Sequence variation at the modelled interface between a nanobody and a small ubiquitin-related modifier

The surface covered by the nanobody is a strand of the small ubiquitin-related modifier (SUMO) together with the helix beside it, a patch where greasy side chains are ringed by charged ones. SUMO is a small protein that cells attach to other proteins as a regulatory tag.

Target sequence, SUMO: MGDEKKSNETEHINLKVLGQDNAVVQFKIKKHTPLRKLMGAYCERAGLSMQVVRFRFDGTPINETDTPTSLGMEEGDTIEVYQQQTGGYC

Starting nanobody sequence: QVQLQESGGGLVQAGGSLRLSCAASGRTSSIIMMAWFRQTPGKEREFVAAIIWEDDIELYADSVKGRLTISRGNAKNTVSLQMNVLKPDDTAVYYCAATESTSLYGYQYWGQGTQVTVSS

Backbone model:
């Protein structure tokens, strides 16, 4: 009962995804779409595994079940992508 | 195996609009993402836009946001690229590409390309 966010609508939101190479990819997604799908799409574009990258919003790791609405994202917000070191290579 | 065929390219004046289309045929059930790339002679292929088939998630290169729009086409397994406010710098061969649900490494299927020429 403590969630005071507005009820969800089927509106889209535009987000930026900023990689460590400073490249920006613009996303348009529905506000209720799980961000795991955005993260998957970003990795497919870059040929990366989701296991070797991390996604953060306002410095906080993004969970697979988070949505733009659940994190209180607004139009034009930025998600940051960090590629983990490959020190676990077998 | 999947075959991709682009259409809709041509000559257009600067400031004009053009709509590209790409149809996928063959074993399309495994395709999760379709994309547009472009290439000018002597340069590497450049990502333009992509759409996630099931969820209507759209991705755009920052350089084309607001002018180019990817969407599902009217026909089954078809995507379109609406190109507005075209500039001479948009002159390129535009390629359609697709990737499967099991692929984590780039795009497996490519079309032959369609030429877009923007005259000033």

Both chains are numbered sequentially from the first residue shown, so the nanobody positions do not follow an antibody scheme. On the target, the strand supplies Val25, Phe27 and Ile29, and the helix supplies Lys37, Ala41, Glu44 and Arg45. In the starting design, nanobody Ile57 and Leu59 lay against the greasy strand residues, Asp55 formed a salt bridge with target Lys37, and the backbones of Glu58 and Tyr60 hydrogen-bonded to those of target Lys28 and Gln26. The third binding loop, residues 99 to 108, lay near Glu44 and Arg45. Structures and changes in binding alike were computed, not measured.

1. The first variant carried the mutations Met33Val, Glu58Asp, Leu59Arg and Thr99Ala. In the starting design, Met33 packed on target Glu44, which Thr99 only grazed; Glu58 paired with the Lys28 backbone, and Leu59 sat among Val25, Phe27, Ala41 and Arg45. The variant was predicted to diminish binding severely, and the starting design remained the current lead. The model settled on no reliable placement, so no new contacts can be read. Arginine at 59 would put a positive charge among greasy residues and near target Arg45, a plausible but unisolated cause.

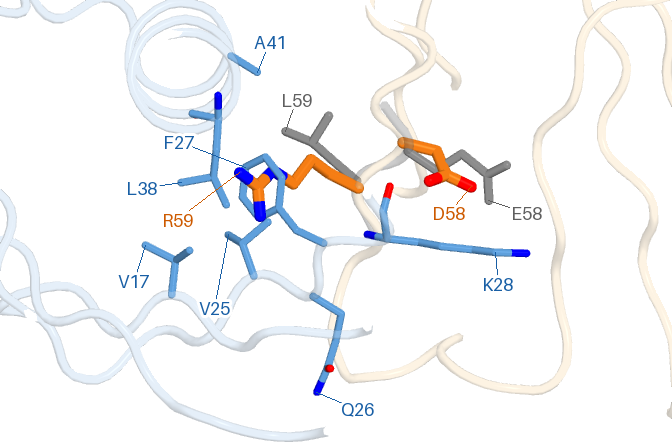
Close-up of Leu59Arg and Glu58Asp, the variant laid onto the earlier design's pose, with the old side chains gray, the new ones orange and target residues Val25, Phe27, Lys28 and Ala41 among those in blue. Each close-up shows one of several predicted models, with close polar atoms joined by dashes; a bond that most other predictions lack is treated as absent in the text.

2. Leu59Tyr, Leu104Lys, Tyr105Asn and Tyr107Leu were combined next. Leu59 had the contacts just described, while the three loop residues made only light contact, Leu104 with target Glu44, Gly47 and Leu48, Tyr105 with Gly47, and Tyr107 with Arg45. The modelled interface deteriorated, and the mutations were not kept. Tyr59 still met Val25, Phe27 and Ala41 but no longer Arg45; Lys104 stayed near Glu44, and Asn105 and Leu107 touched nothing steadily. A new hydrogen bond from nanobody Asp56 to target His12 evidently did not compensate.

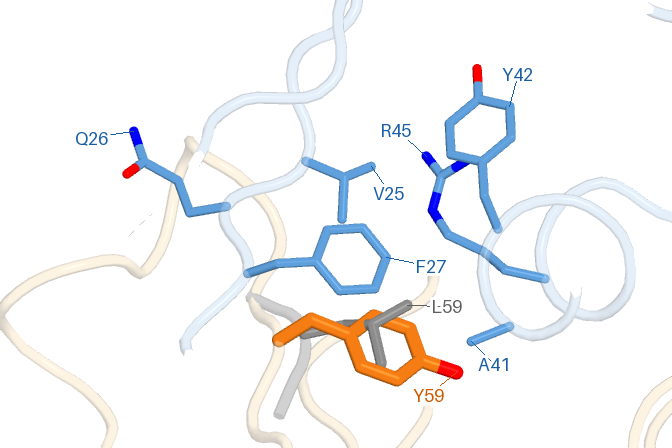
Close-up of Leu59Tyr, with target residues Val25, Phe27, Ala41 and Arg45 among those drawn.

3. The third variant combined Ser29Asp, Thr102His, Tyr105Ile and Tyr107Phe. Ser29 and Thr102 had no steady contact with the target, and the two tyrosines only brushed Gly47 and Arg45 respectively. This variant was computed to be favorable and became the current lead. Ile105 and Phe107 now both reached target Glu44 lightly, while keeping their earlier neighbors, and Ile57 gave up its contact with Thr33. Such small shifts do not clearly explain the gain.

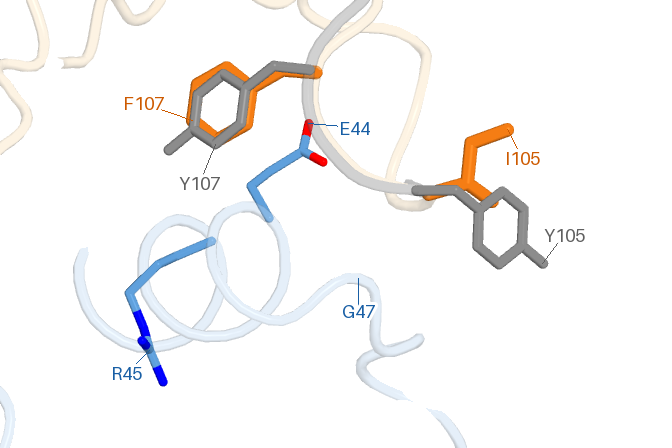
Close-up of Tyr105Ile and Tyr107Phe, with target residues Glu44, Arg45 and Gly47 drawn.

4. Onto this lead were placed Ile57Leu, Leu59Tyr, Thr99Lys and Phe107Asn. Ile57 packed on target Phe27, Ile29 and Lys37, and Leu59 on Val25, Phe27 and Ala41; Thr99 hydrogen-bonded to Glu44, and Phe107 lightly touched Glu44 and Arg45. The variant was expected to be a weaker binder, so the lead stood. Leu57 kept its neighbors, Tyr59 added Arg45, and Lys99 formed a salt bridge with Glu44, as opposite charges allow. Asn107, however, lost contact, as did nanobody Ile52 with Ala41. The new salt bridge was apparently not enough to offset the other changes.

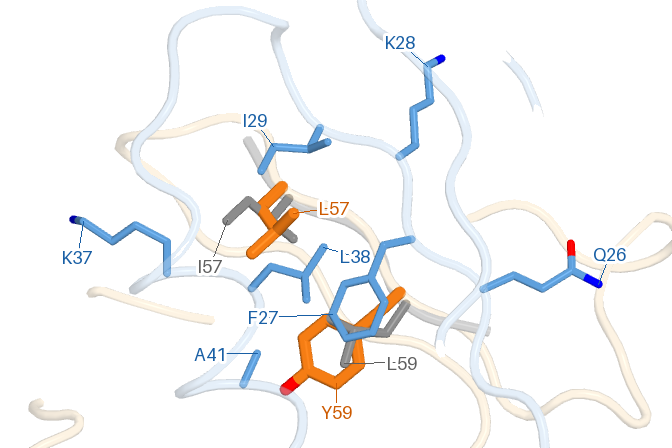
Close-up of Ile57Leu and Leu59Tyr, with target residues Phe27, Ile29, Lys37 and Ala41 among those drawn.

5. Asp55Trp, Ile57Phe, Leu59Met and Thr99His followed. Asp55 held the salt bridge to target Lys37, Ile57 and Leu59 covered the greasy strand residues, and Thr99 hydrogen-bonded to Glu44. The predicted effect was strongly negative, and none of the four was carried forward. The whole pose shifted. Trp55 still lay against Lys37 but could not pair with its charge, a likely part of the loss. Phe57 spread onto Leu38 and Ala41, Met59 kept only Phe27, and His99 touched nothing steadily.

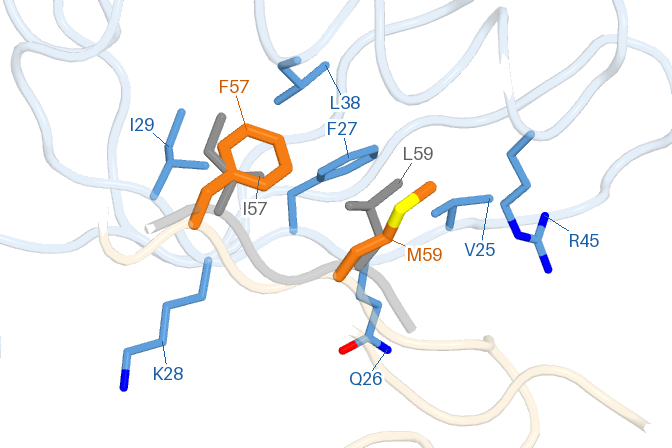
Close-up of Ile57Phe and Leu59Met, with target residues Val25, Phe27, Ile29 and Leu38 among those drawn.

6. In the next variant the mutations were Glu58Trp, Leu59Tyr, Thr99His and Glu100Asn. Glu58 contributed its backbone pairing and side-chain packing at target Lys28, Leu59 its greasy contacts, and Thr99 its hydrogen bond to Glu44; Glu100 had no steady partner. Binding was predicted to fall heavily, and the lead was retained. With no dependable placement, the new contacts are unknown. Replacing an acid beside Lys28 with a bulky, uncharged tryptophan may have contributed.

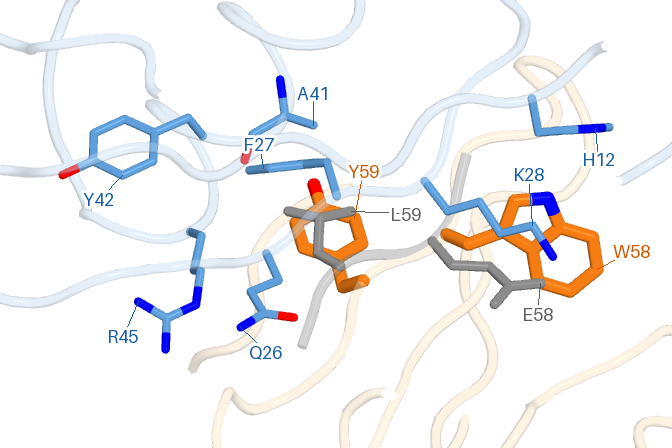
Close-up of Leu59Tyr and Glu58Trp, with target residues His12, Phe27, Lys28 and Ala41 among those drawn.

7. Three loop mutations were then tried together: Ser103Glu, Leu104Val and Ile105Asn. All three original residues made only light contact with target Glu44, and Ile105 also with Gly47. The computed change was negligible, and the lead was left as it was. Val104 still grazed Glu44, whereas Glu103 and Asn105 had no steady contact. Since little was touched beforehand, little was probably lost.

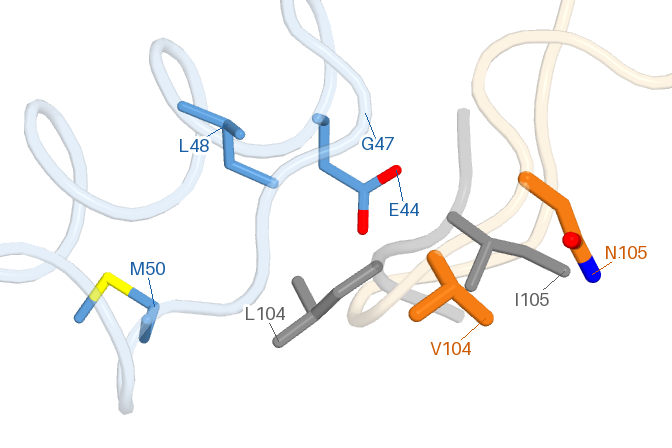
Close-up of Ile105Asn and Leu104Val, with target residues Glu44, Gly47, Leu48 and Met50 drawn.

8. Leu59Phe, Leu104Phe and Ile105Leu exchanged greasy residues for other greasy ones. Leu59 packed on target Val25, Phe27 and Ala41, and the two loop residues lay lightly against Glu44. The variant was computed to be unfavorable and was set aside. Yet Phe59 kept its neighbors and added Arg45, and Phe104 packed on Glu44 and hydrogen-bonded to it through its backbone. The contacts therefore do not explain the loss.

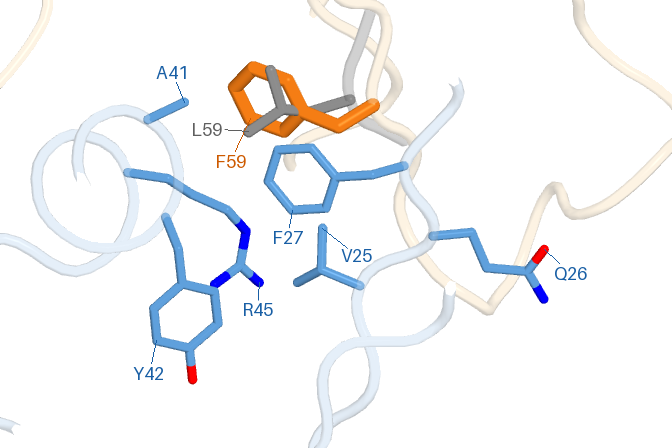
Close-up of Leu59Phe, with target residues Val25, Phe27, Ala41 and Arg45 among those drawn.

9. Asp56Arg, Ile57Asp, Glu58Ser and Leu59Tyr altered four neighboring positions at once. In the lead, Asp56 hydrogen-bonded to target His12, Ile57 packed on Phe27, Ile29 and Lys37, Glu58 paired with Lys28, and Leu59 covered Val25, Phe27 and Ala41. The modelled interface deteriorated greatly, and the lead did not change. No trustworthy pose emerged. Aspartate at 57 would bring a charge up against Phe27 and Ile29, one probable cost among several.

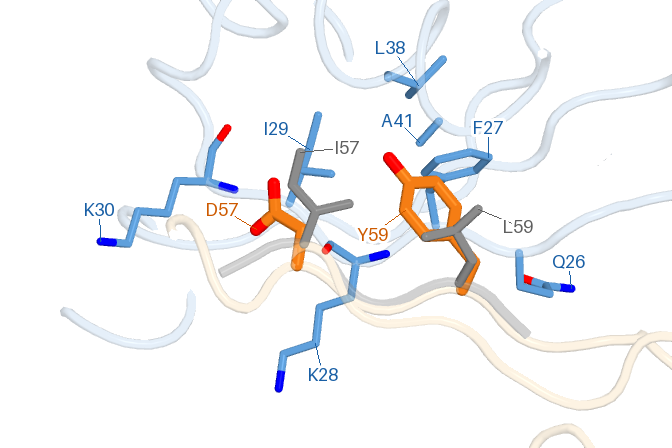
Close-up of Leu59Tyr and Ile57Asp, the variant laid onto the earlier design's pose, with target residues Phe27, Ile29 and Ala41 among those drawn.

10. This variant held Ile32Leu, Thr99Asn and Gly106Asn. Ile32 had no steady contact, Thr99 hydrogen-bonded to target Glu44, and Gly106 touched Glu44 lightly. The variant was expected to be a stronger binder, and it became the current lead. None of the three new residues held the target steadily. Instead, Leu104 now packed on Ala41 and hydrogen-bonded through its backbone to Arg45, and Leu59 gained Arg45, though Leu59 and Ile52 both gave up Ala41. The better seating of Leu104 may account for the gain.

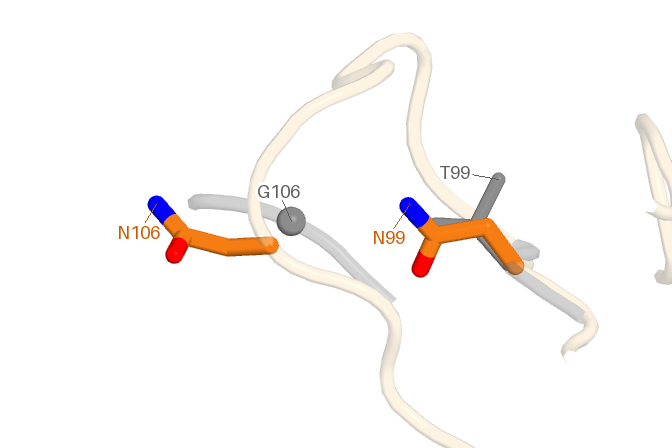
Close-up of Thr99Asn and Gly106Asn, the old binder laid onto the new pose, with no target residue close enough to be drawn.

11. Asp56Tyr, Ser103Glu and Leu104Arg were introduced into the new lead. Asp56 hydrogen-bonded to target His12 and packed on Lys30, Ser103 grazed Glu44, and Leu104 packed on Ala41, Glu44 and Arg45 while its backbone bonded to Arg45. The predicted effect was negative, and the mutations were dropped. Arg104 lost all steady contact, perhaps because its charge matches that of Arg45. Tyr56 only skimmed Lys28, and Glu103 stayed near Glu44. Met33, Ile52 and Leu59 of the nanobody gained Ala41, without rescuing the variant.

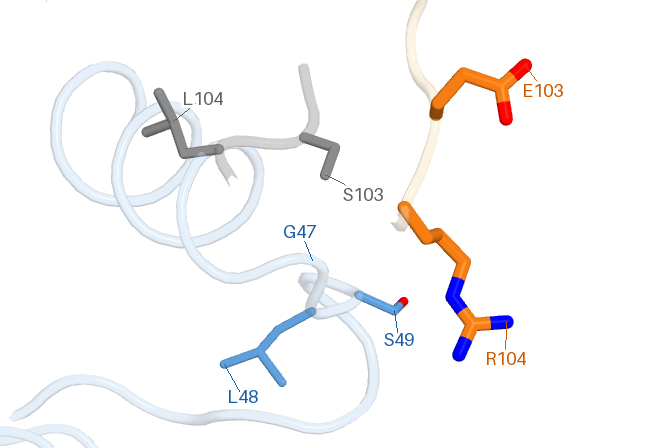
Close-up of Leu104Arg and Ser103Glu, the old binder laid onto the new pose, with target residues Gly47, Leu48 and Ser49 drawn.

12. Next came Glu58Met, His102Phe, Leu104Val and Ile105Ala. Glu58 paired with and packed on target Lys28, His102 brushed Glu44, Leu104 had the contacts just given, and Ile105 packed on Arg45. Binding was predicted to drop sharply, and the lead held. Met58 kept both the backbone pairing and the packing, and Phe102 still brushed Glu44. Val104 kept only Arg45, and Ala105 touched nothing steadily, so lost greasy surface in the loop is a reasonable partial explanation. Lys65 also moved away from target Lys16, a like charge.

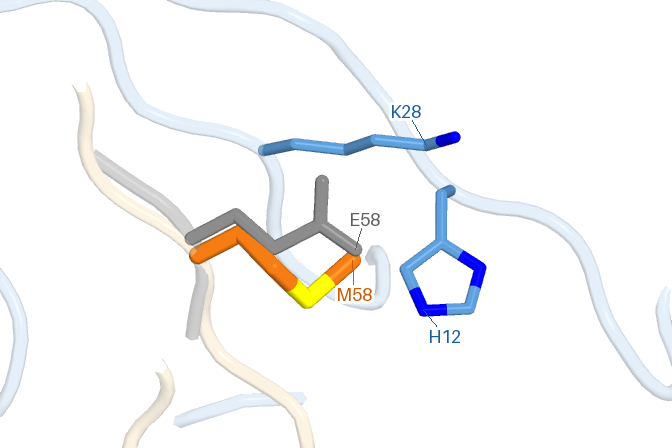
Close-up of Glu58Met, with target residues His12 and Lys28 drawn.

13. Asp56Pro, Leu59Tyr, Ser103Thr and Leu104Asn made up this variant. Asp56 held target His12 and Lys30, Leu59 packed on Val25, Phe27 and Arg45, Ser103 lightly met Glu44, and Leu104 bridged Ala41, Glu44 and Arg45. The variant was computed to be highly unfavorable and was not adopted. Its placement was too uncertain to interpret. Polar asparagine is a poorer match than leucine for Ala41, but the separate contributions cannot be told apart.

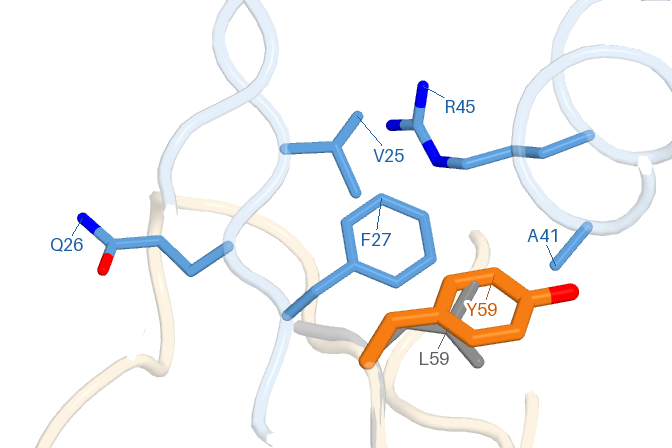
Close-up of Leu59Tyr, with target residues Val25, Gln26, Phe27, Ala41 and Arg45 drawn.

14. The mutations Ile52Phe, Glu58Ala and Leu59Phe came next. Ile52 lightly touched target Ala41, Glu58 paired with Lys28, and Leu59 packed on Val25, Phe27 and Arg45. A much weaker binder was expected, and the lead was unchanged. Again the model gave no dependable pose. Alanine removes the acidic side chain next to Lys28, which may have mattered, alongside the added bulk at 52 and 59.

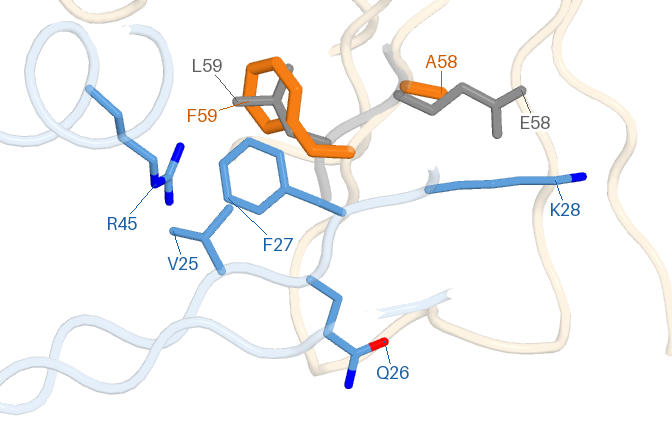
Close-up of Leu59Phe and Glu58Ala, with target residues Val25, Phe27, Lys28 and Arg45 among those drawn.

15. His102Asn, Ile105Arg and Phe107Tyr were tested together. His102 grazed target Glu44, Ile105 packed on Arg45, and Phe107 had no steady contact. The variant was predicted to diminish binding, and the lead was kept. Arg105 turned to Glu44, its opposite charge, while Asn102 and Tyr107 found no steady partner. Leu59 lost its contact with Arg45, and Leu104 its backbone hydrogen bond there; this weaker hold on Arg45 may underlie the decline. Lys65 no longer sat near target Lys16.

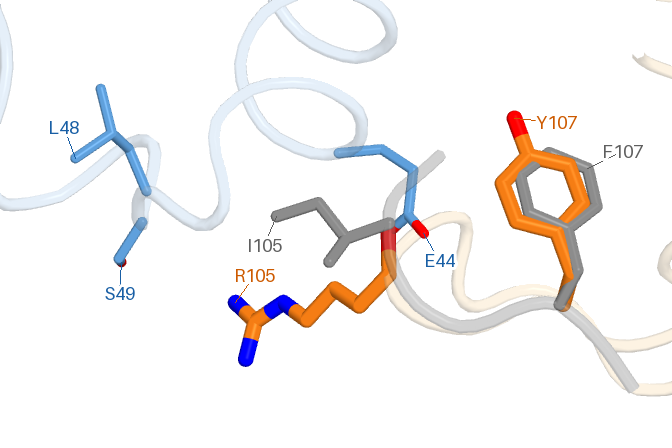
Close-up of Ile105Arg and Phe107Tyr, the old binder laid onto the new pose, with target residues Glu44, Leu48 and Ser49 drawn.

16. Ile52Val, Asp56Asn, Ile57Ser and Leu59Tyr returned to the second binding loop. Ile52 touched target Ala41 lightly, Asp56 held His12 and Lys30, Ile57 packed on Phe27, Ile29 and Lys37, and Leu59 on Val25, Phe27 and Arg45. The predicted effect was strongly negative, and nothing was carried forward. No reliable placement was obtained. Serine is small and polar, so it would cover Phe27 and Ile29 poorly, a probable contributor.

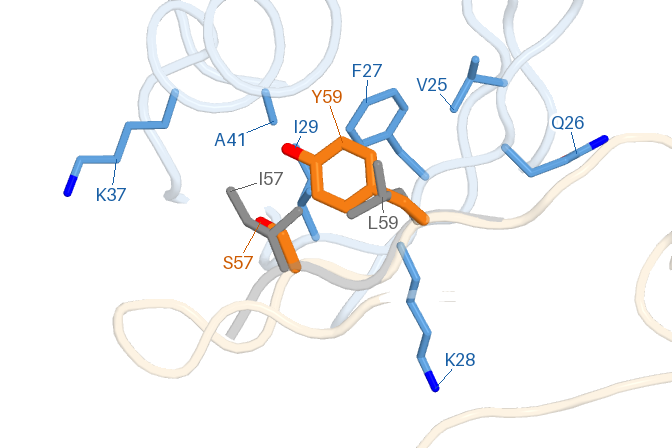
Close-up of Leu59Tyr and Ile57Ser, the variant laid onto the earlier design's pose, with target residues Phe27, Ile29, Lys37 and Ala41 among those drawn.

17. Ser30Gly, Glu100Asp, Ser103Asp and Gln108Lys were placed on the lead. Only Ser103 met the target, lightly, at Glu44. The modelled interface improved, and this variant became the current lead. Gly30, Asp100 and Lys108 still made no steady contact, and Asp103 lay close to Glu44, a like charge that should if anything repel. The contacts leave the improvement unexplained.

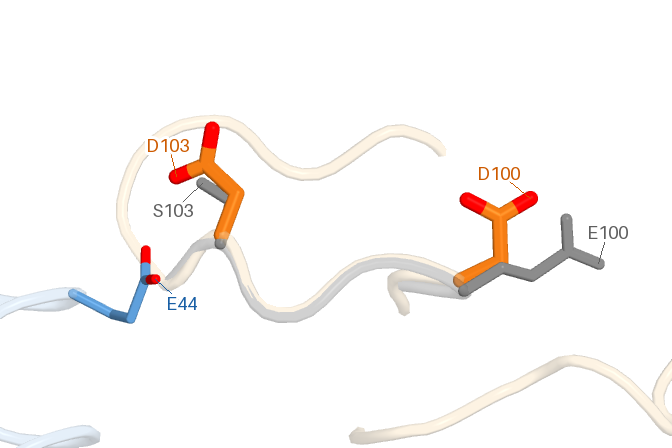
Close-up of Ser103Asp and Glu100Asp, with target residue Glu44 drawn.

18. Met33Ile, Trp53Leu, Asp103Ser and Ile105Arg were then combined. Met33 and Trp53 had no steady contact, Asp103 sat near target Glu44, and Ile105 packed on Arg45. Binding was predicted to stay about level, and the lead was not replaced. Arg105 packed on Glu44, Arg45 and Gly47, and its side chain hydrogen-bonded to the backbone of Arg45, but its charge lay close to that residue's own. Ser103 merely grazed Glu44, and Asp56 lost its bond to His12. Gains and losses may have roughly cancelled.

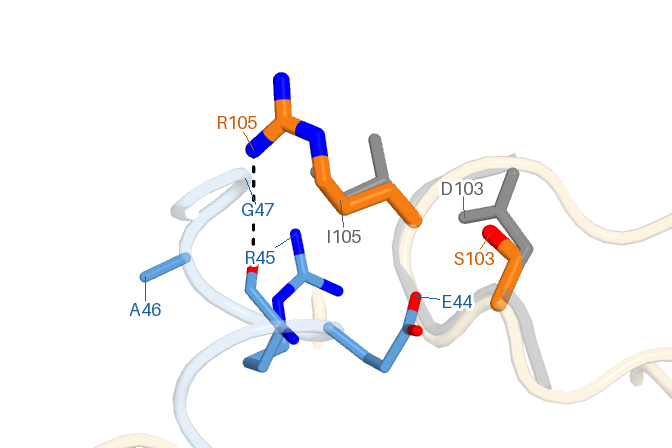
Close-up of Ile105Arg and Asp103Ser, with target residues Glu44, Arg45, Ala46 and Gly47 drawn.

The best design overall was therefore the variant of paragraph 17, which combined the mutations kept from paragraphs 3, 10 and 17. It was predicted to bind far better than the starting design, and the model placed it with confidence.

Final nanobody sequence: QVQLQESGGGLVQAGGSLRLSCAASGRTDGILMMAWFRQTPGKEREFVAAIIWEDDIELYADSVKGRLTISRGNAKNTVSLQMNVLKPDDTAVYYCAANDSHDLINFKYWGQGTQVTVSS

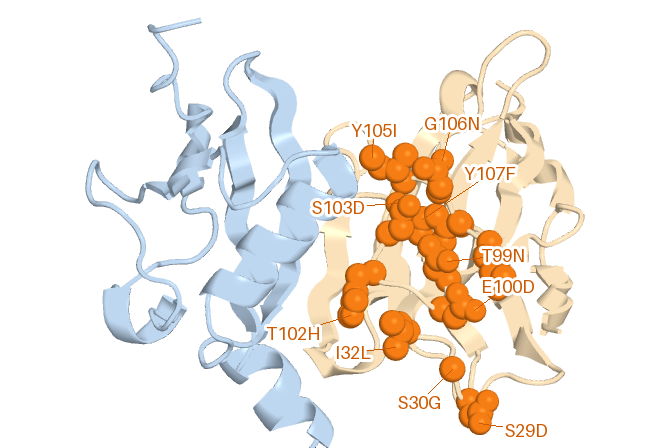
The whole final complex, with the target pale blue, the binder pale orange and the side chains that differ from the start shown as orange spheres.

The predictions favor a binder that keeps the second binding loop intact. Position 57 calls for a greasy side chain against target Phe27, Ile29 and Lys37; isoleucine was never bettered, and variants with aspartate or serine there fared very poorly. Position 59 favors leucine against Val25 and Phe27: every variant with arginine, tyrosine, phenylalanine or methionine did worse, though always with other mutations present. Glutamate at 58 is best left alone, since all variants changing it were far worse, even one that kept the backbone pairing with Lys28. Aspartate at 55 suits Lys37, on the evidence of a single variant, and aspartate at 56 suits His12 and Lys30. The backbone pairing of Tyr60 with Gln26 was never challenged.

The third loop tolerates more change. At 104, leucine fits Ala41 and Arg45, and lysine, arginine or asparagine there accompanied losses; valine gave mixed results. At 105, isoleucine arrived with an improvement, but arginine was once unfavorable and once neutral, so the preference is tentative. Asparagine at 99 and aspartate at 103 came with gains that their own contacts do not explain. What is best avoided is charge or strong polarity against the greasy strand, loss of the acids that face lysines, and the assumption that an added contact with Glu44 will by itself improve predicted binding.